Target, Bola-like protein from Malassezia: MRVPAILFRAPLVRAPARAFSTSMHVRTEAVTAEEKQGRIISILKAKFAPTDLQVEDISGGCGAFFAIMLTSHAFQGKSTIQAHRMVNKEIKDVIDDIHGLQLKTAAAPE

Starting nanobody, numbered sequentially along the chain: QVKLEESGGGLVQAGRSLRLSCAASEHTFSSYVMGWFRQAPGKERESVAVINPDGSSTSYADSVKGRFTISRDNAKKTLYLQMNSLKPEDTAVYYCAALVFDNRIKFSWGQGTQVTVSS

Predicted complex (target, then binder):
Amino acid sequence: MRVPAILFRAPLVRAPARAFSTSMHVRTEAVTAEEKQGRIISILKAKFAPTDLQVEDISGGCGAFFAIMLTSHAFQGKSTIQAHRMVNKEIKDVIDDIHGLQLKTAAAPE
Amino acid sequence: QVKLEESGGGLVQAGRSLRLSCAASEHTFSSYVMGWFRQAPGKERESVAVINPDGSSTSYADSVKGRFTISRDNAKKTLYLQMNSLKPEDTAVYYCAALVFDNRIKFSWGQGTQVTVSS
């Protein structure tokens, strides 16, 4: 369960709640579910030029479990295992911080 | 559509246990990521637990870690939630959900089962 976004809208004080036992004062940068999602999207757009891309945090905003749907010409002639390996390689740094990933890849139609 | 039917809800005393079940009618049940969500009165629906198709990977909300266990029996097409050490704040309607890769990533939902925890 994530702390509501309103706690992070103070003008000069960003109140990130990742330190669950600490008070609601300013703390250093934490990677949010939205930041993880954005990083995944940016990488996949750059590497695969997808014709369709969806990235969803299915853990309710905790950033712990993502579902990705990715259609690209890069997957033509690739098995599902090969396509998944290609995707995992590119987003490895982001997914090392998550508990689960469900991935659906498809070759773009010609 | 995936058809999901929850059961096992009811009124229980704090500190006790309850087991929820979710029956699916789809022969492809074993291919779905499944989850339990809950919604308390006046609050948004929140994730409780998620489990991948073969059951090897799970995720839990911090509020339930160590108390709740999600599991699945693919042969019986049934999803479970074992809820131990129940607290009044666990009171909610509990929903079974299946992750569907259609034209979009979305959840297919059951009708919900009420869990009420009294002190």
């Amino acid at each position: 369960m994530r702390v509501p976004a309103i706690l992070f809208r103070a003008p000069l004080v960003r109140a990130p709640a990742r330190a669950f036992s600490t008070s609601m004062h300013v703390r250093t940068e934490a990677v949010t579910a939205e930041e993880k999602q954005g990083r995944i999207i940016s990488i996949l757009k750059a590497k695969f030029a997808p014709t369709d891309l969806q990235v969803e945090d299915i853990s309710g905003g905790c950033g712990a479990f993502f579902a990705i749907m990715l259609t690209s010409h890069a997957f033509q002639g690739k098995s599902t295992i090969q396509a998944h390996r290609m995707v995992n390689k590119e987003i490895k740094d982001v997914i090392d911080d998550i508990h689960g990933l469900q991935l659906k890849t498809a070759a773009a139609p010609e | 559509q995936v058809k999901l039917e929850e059961s096992g809800g009811g009124l229980v005393q704090a500190g006790r246990s309850l087991r929820l079940s979710c029956a699916a009618s789809e022969h492809t049940f074993s291919s779905y990521v499944m989850g339990w969500f809950r919604q308390a009165p006046g609050k948004e629906r929140e994730s409780v637990a998620v489990i991948n198709p073969d059951g090897s990977s799970t995720s839990y909300a911090d509020s339930v870690k160590g108390r709740f266990t999600i599991s699945r029996d693919n042969a019986k097409k049934t999803l479970y939630l074992q809820m131990n050490s129940l607290k009044p704040e666990d009171t909610a309607v509990y929903y079974c959900a299946a992750l569907v890769f259609d034209n979009r990533i979305k959840f297919s939902w059951g009708q919900g089962t009420q869990v009420t925890v009294s002190s």

Every structure and binding outcome here came from computation, not from experiment.

## Round 1: position 50

Changing the binder's valine 50 to phenylalanine was expected to weaken binding. In CDR2, Val50 had rested against target Phe65. The ring kept that contact and reached target Ile58, but the pose shifted, suggesting that the extra bulk fitted poorly. The starting design remained the current lead.

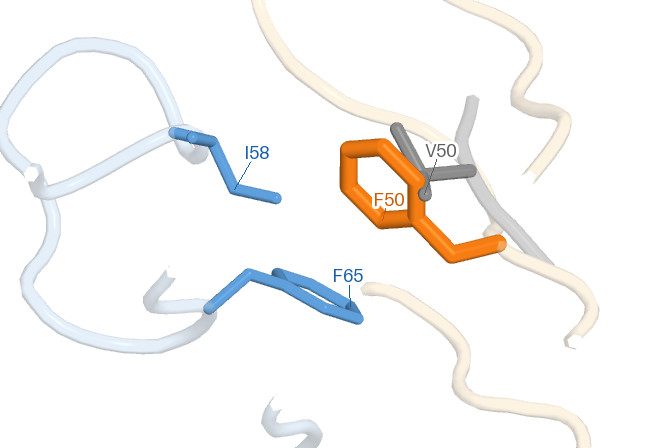
Valine 50 to phenylalanine near target Ile58 and Phe65, with the old side chain gray, the new one orange and target residues blue. In every panel, a dashed line is a polar contact in that particular model; some don't hold up in repeat predictions, and the text doesn't count them.

## Round 2: positions 57 and 99

For serine 57 to glycine with leucine 99 to valine, the predicted verdict was steady binding. In CDR2, glycine lost the serine's hydrogen bond to the backbone of target His99. In CDR3, valine kept the leucine's contacts with target Ile58 and Gln102, and both it and binder Val33 gained backbone hydrogen bonds to that glutamine. Losses and gains may have cancelled. Neither change was kept.

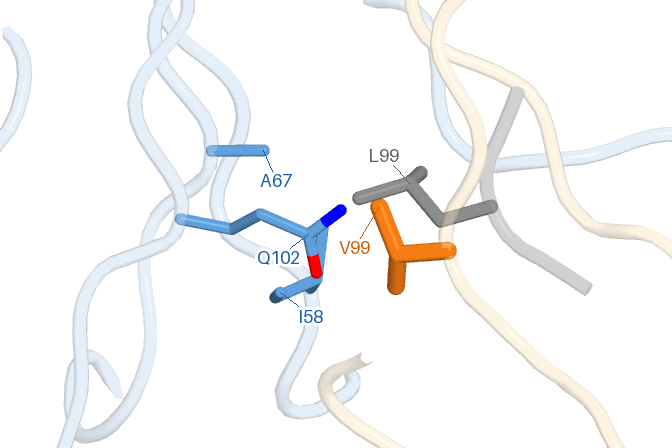
Leucine 99 to valine near target Ile58, Ala67 and Gln102.

## Round 3: position 99

Grafting leucine 99 to isoleucine onto the current lead loosened its modelled grip. Isoleucine only grazed target Ile58 and lost target Gln102, while binder Ile105 left target Ile68. The two side chains are equal in size, so shape probably mattered. The leucine stayed.

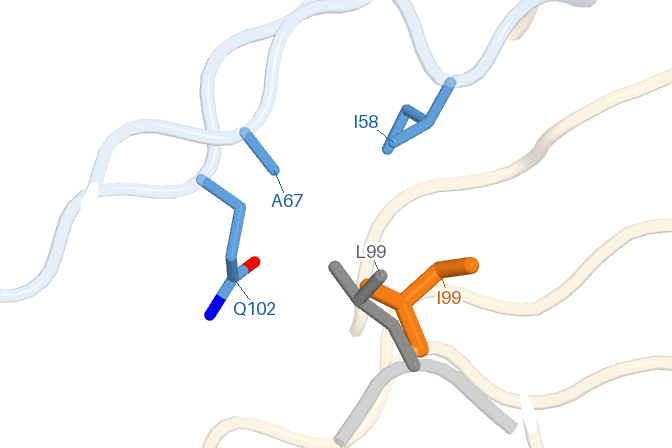
Leucine 99 to isoleucine near target Ile58, Ala67 and Gln102.

## Round 4: positions 57 and 107

The mutant with serine 57 to aspartate and phenylalanine 107 to leucine showed diminished predicted binding. Aspartate lost the hydrogen bond to target His99, and in CDR3 the leucine scarcely reached target Ile58, where the ring had lain. The pose shifted. Either loss could have been responsible, and both changes were dropped.

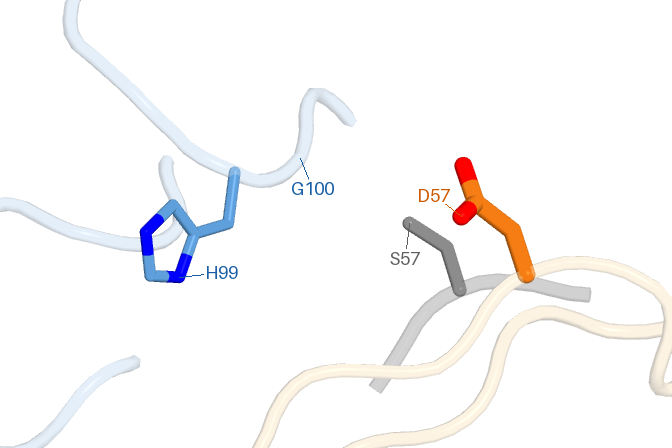
Serine 57 to aspartate near target His99 and Gly100.

## Round 5: position 101

With phenylalanine 101 changed to asparagine, binding would probably be severely compromised. This CDR3 ring had covered Met69, Gln102 and Lys104 on the target's strands, and without it no reliable pose emerged. A small polar amide apparently could not replace that broad nonpolar surface, so the phenylalanine stayed.

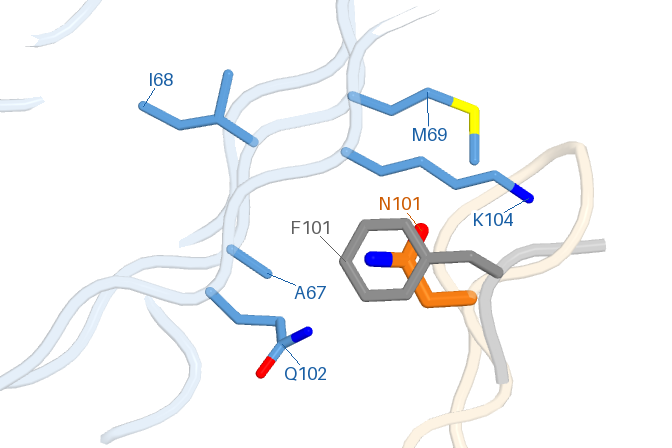
Phenylalanine 101 to asparagine near target Met69, Gln102 and Lys104.

## Round 6: positions 103 and 107

The variant with asparagine 103 to glycine and phenylalanine 107 to isoleucine came out far behind the current lead in predicted affinity. Binder Asn103 had made a backbone hydrogen bond to target Gln54, and Phe107 had met target Ile58. The variant could not be placed with confidence and was discarded. Glycine may have loosened CDR3, or the missing ring may have mattered more.

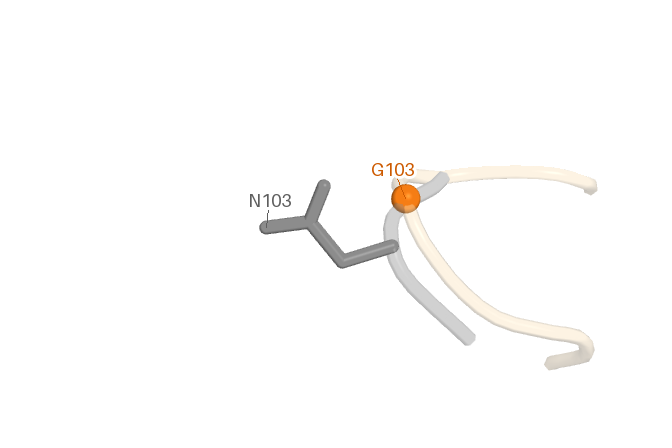
Asparagine 103 to glycine, with no target residue close enough to draw.

## Round 7: positions 58 and 107

There was reason to expect that threonine 58 to tryptophan with phenylalanine 107 to tryptophan strengthened binding. Binder position 58, in CDR2, stayed peripheral, now brushing target Phe65 as well as His99. Trp107 kept the contact with target Ile58, perhaps covering it better with its wider ring, and binder Phe101 gained a backbone hydrogen bond to target Lys104. The pair was carried forward in a new current lead.

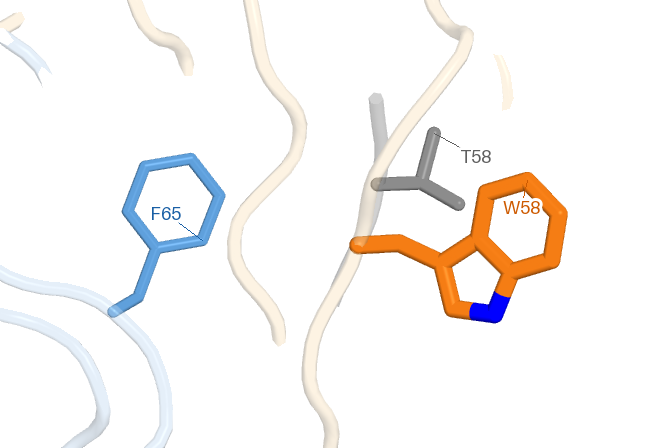
Threonine 58 to tryptophan near target Phe65.

## Round 8: positions 104 and 107

For arginine 104 to tyrosine with tryptophan 107 to leucine, the computed verdict was much worse binding. Like the arginine, the CDR3 tyrosine only skimmed target Gln54 and Met69, whereas Leu107 lost target Ile58 altogether. This again hinted that position 107 needed a ring, though removing the charge may also have hurt. Neither change was kept.

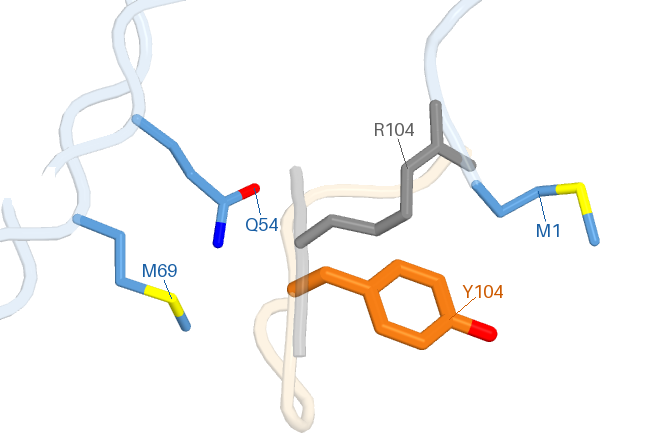
Arginine 104 to tyrosine near target Gln54 and Met69, with the old binder laid onto the new pose.

## Round 9: positions 99 and 105

Adding leucine 99 to valine and isoleucine 105 to phenylalanine improved the modelled grip. In CDR3, Phe105 kept the backbone hydrogen bond to target Gln54 and the packing across Ala67, Ile68 and Met69. It left target Glu56 but reached Gln102, Leu103 and Lys104, plausibly because a flat ring can span neighboring strands. Val99 had less contact with target Ile58 than the leucine.

As the pose shifted, binder Arg104 formed a salt bridge with target Asp52, while binder Phe101 and Asn103 lost their backbone hydrogen bonds. Both changes joined the current lead, their separate effects unknown.

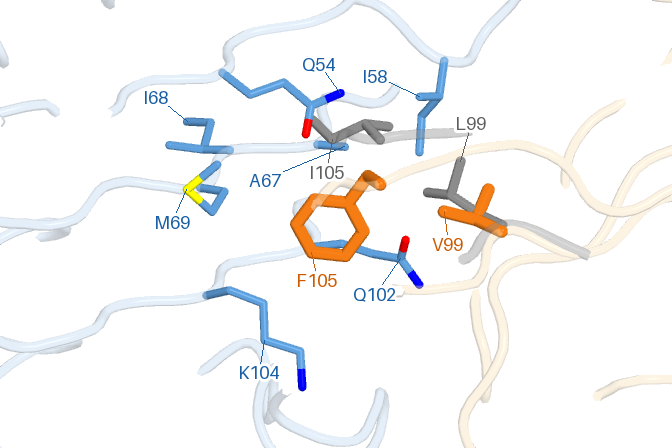
Isoleucine 105 to phenylalanine and leucine 99 to valine near target Gln54, Ile58, Met69 and Gln102, with the old binder laid onto the new pose.

## Round 10: positions 32 and 33

The CDR1 mutant with tyrosine 32 to leucine and valine 33 to phenylalanine showed enhanced predicted binding. Position 32 had no stable target contact in either form. Phe33 kept the valine's contacts with target Ile58, Phe65 and Gln102 and added Gly100, so it may have filled this largely nonpolar patch better, although it was not tested alone.

The pose moved, and CDR2 traded its hydrogen bonds to target His99 for one between binder Ser59 and the backbone of the target's own Ser59. Both changes were carried forward.

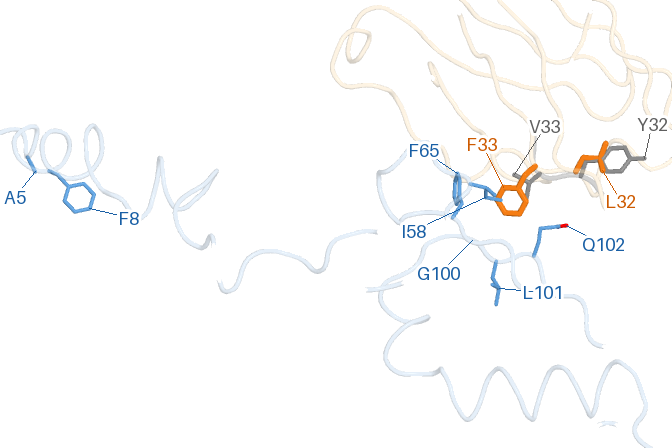
Valine 33 to phenylalanine and tyrosine 32 to leucine near target Ile58, Phe65, Gly100 and Gln102.

## Round 11: positions 101 and 105

With phenylalanine 101 changed to asparagine and phenylalanine 105 to valine, binding would probably be badly impaired. Both rings had lain over target Met69 and Lys104, and no trustworthy pose remained. The asparagine alone had done as much in round 5, so this said little about the valine. The current lead stood.

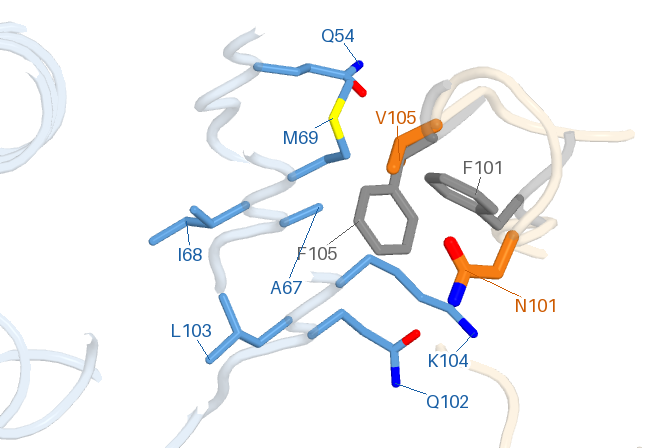
Phenylalanine 105 to valine and phenylalanine 101 to asparagine near target Met69, Gln102 and Lys104, with the variant laid onto the earlier pose.

## Round 12: position 57

The serine 57 to leucine variant came out ahead in predicted affinity. By now the serine lacked its hydrogen bond and simply rested against target Phe65. Leucine kept that contact and extended to target Asp97 and His99, while a shift in pose let binder Asn52 hydrogen-bond to the His99 backbone. A longer nonpolar side chain seemed to suit these target loops, and the variant became the current lead.

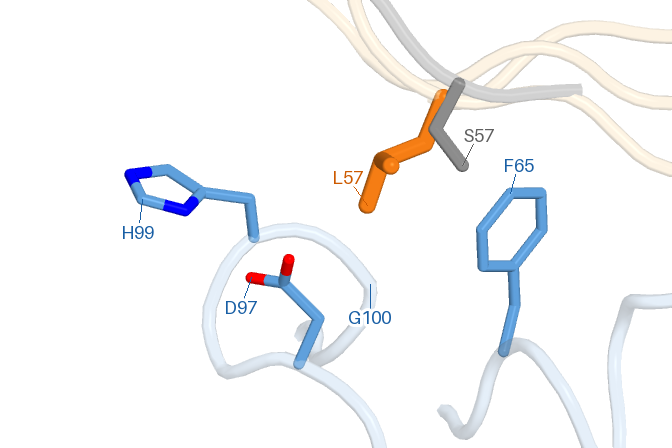
Serine 57 to leucine near target Phe65, Asp97 and His99.

## Round 13: positions 57 and 105

Leucine 57 to arginine with phenylalanine 105 to proline was expected to make binding much weaker. Arg57 gained a salt bridge with target Asp97 but left His99. Proline, which has no backbone NH, lost the hydrogen bond to target Gln54, along with the ring's contacts with Ile68, Gln102 and Lys104. The pose shifted, and binder Arg104 parted from target Asp52. These losses probably outweighed the new charge pair, and neither change was kept.

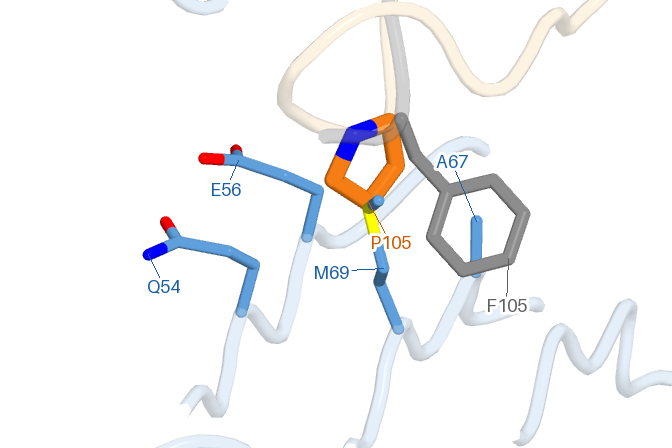
Phenylalanine 105 to proline near target Gln54, Glu56, Ala67 and Met69, with the old binder laid onto the new pose.

## Round 14: positions 99 and 104

For valine 99 to isoleucine with arginine 104 to methionine, the predicted verdict was far poorer binding. Ile99 still met target Ile58. Uncharged Met104 gave up the salt bridge to target Asp52 and a hydrogen bond to the Leu53 backbone, settling against target Ala67 and Gln102 to Lys104 in a shifted pose. The lost polar anchor was a likely cause, though isoleucine had also hurt in round 3. Both were dropped.

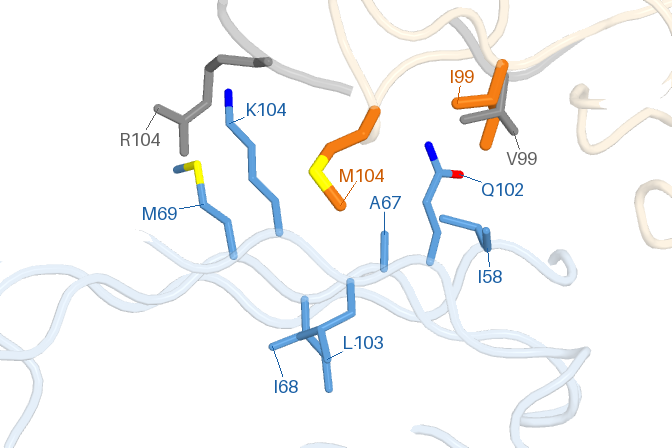
Arginine 104 to methionine and valine 99 to isoleucine near target Ile58, Ala67 and Gln102, with the old binder laid onto the new pose.

## Round 15: position 51

Introducing isoleucine 51 to serine loosened the computed grip. This CDR2 residue went from grazing target Phe65 to having no stable contact, and the pose shifted. So small a loss hardly explained the result, and the isoleucine may instead have supported the loop from within. It was retained.

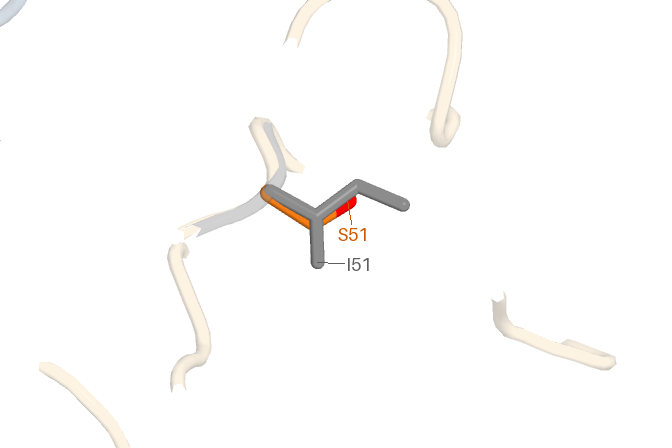
Isoleucine 51 to serine, with the old binder laid onto the new pose and no target residue close enough to draw.

## Round 16: position 58

In the tryptophan 58 to valine mutant, predicted binding was about preserved. Either residue only brushed target Phe65. This suggested that Trp107 had mattered more in round 7, although the binder had changed since then. The current lead stood.

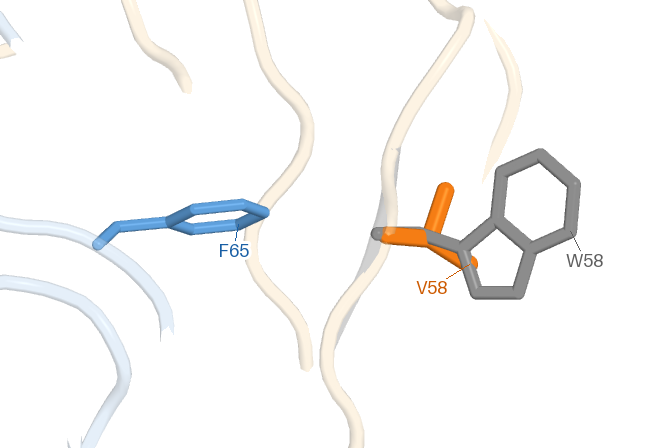
Tryptophan 58 to valine near target Phe65, with the old binder laid onto the new pose.

## What the predictions favored

The best design came from round 12 and carried Leu32, Phe33, Leu57, Trp58, Val99, Phe105 and Trp107. Its predicted binding was far better than at the start, with a confidently modelled interface.

Final sequence: QVKLEESGGGLVQAGRSLRLSCAASEHTFSSLFMGWFRQAPGKERESVAVINPDGSLWSYADSVKGRFTISRDNAKKTLYLQMNSLKPEDTAVYYCAAVVFDNRFKWSWGQGTQVTVSS

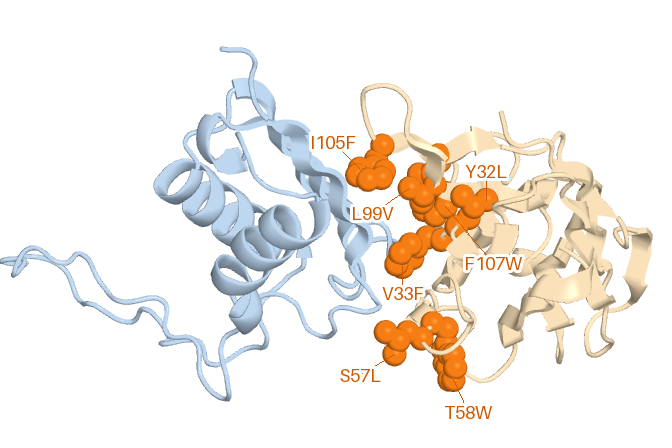
The final complex, with the target pale blue, the binder pale orange and side chains that differ from the start as orange spheres.

On the target's strands, the predictions favored aromatic rings at binder positions 101 and 105 over Met69 and Lys104, a backbone at 105 able to hydrogen-bond to target Gln54, and arginine at 104 facing target Asp52. Around target Ile58 and Phe65, they favored rings at binder positions 33 and 107 with compact valines at 50 and 99. Leucine at binder position 57 suited target Phe65, Asp97 and His99, while binder Asn52 and Ser59 supplied hydrogen bonds to the target's backbone. Binder position 58 tolerated either tryptophan or valine.

The clearest changes to avoid, each predicted to hurt alone, were asparagine at binder position 101, phenylalanine at 50, isoleucine at 99 and serine at 51. Replacing the rings at 105 or 107 with nonaromatic residues, removing Arg104, or putting a charge at 57 or glycine at 103 also fared poorly, though only ever alongside another change.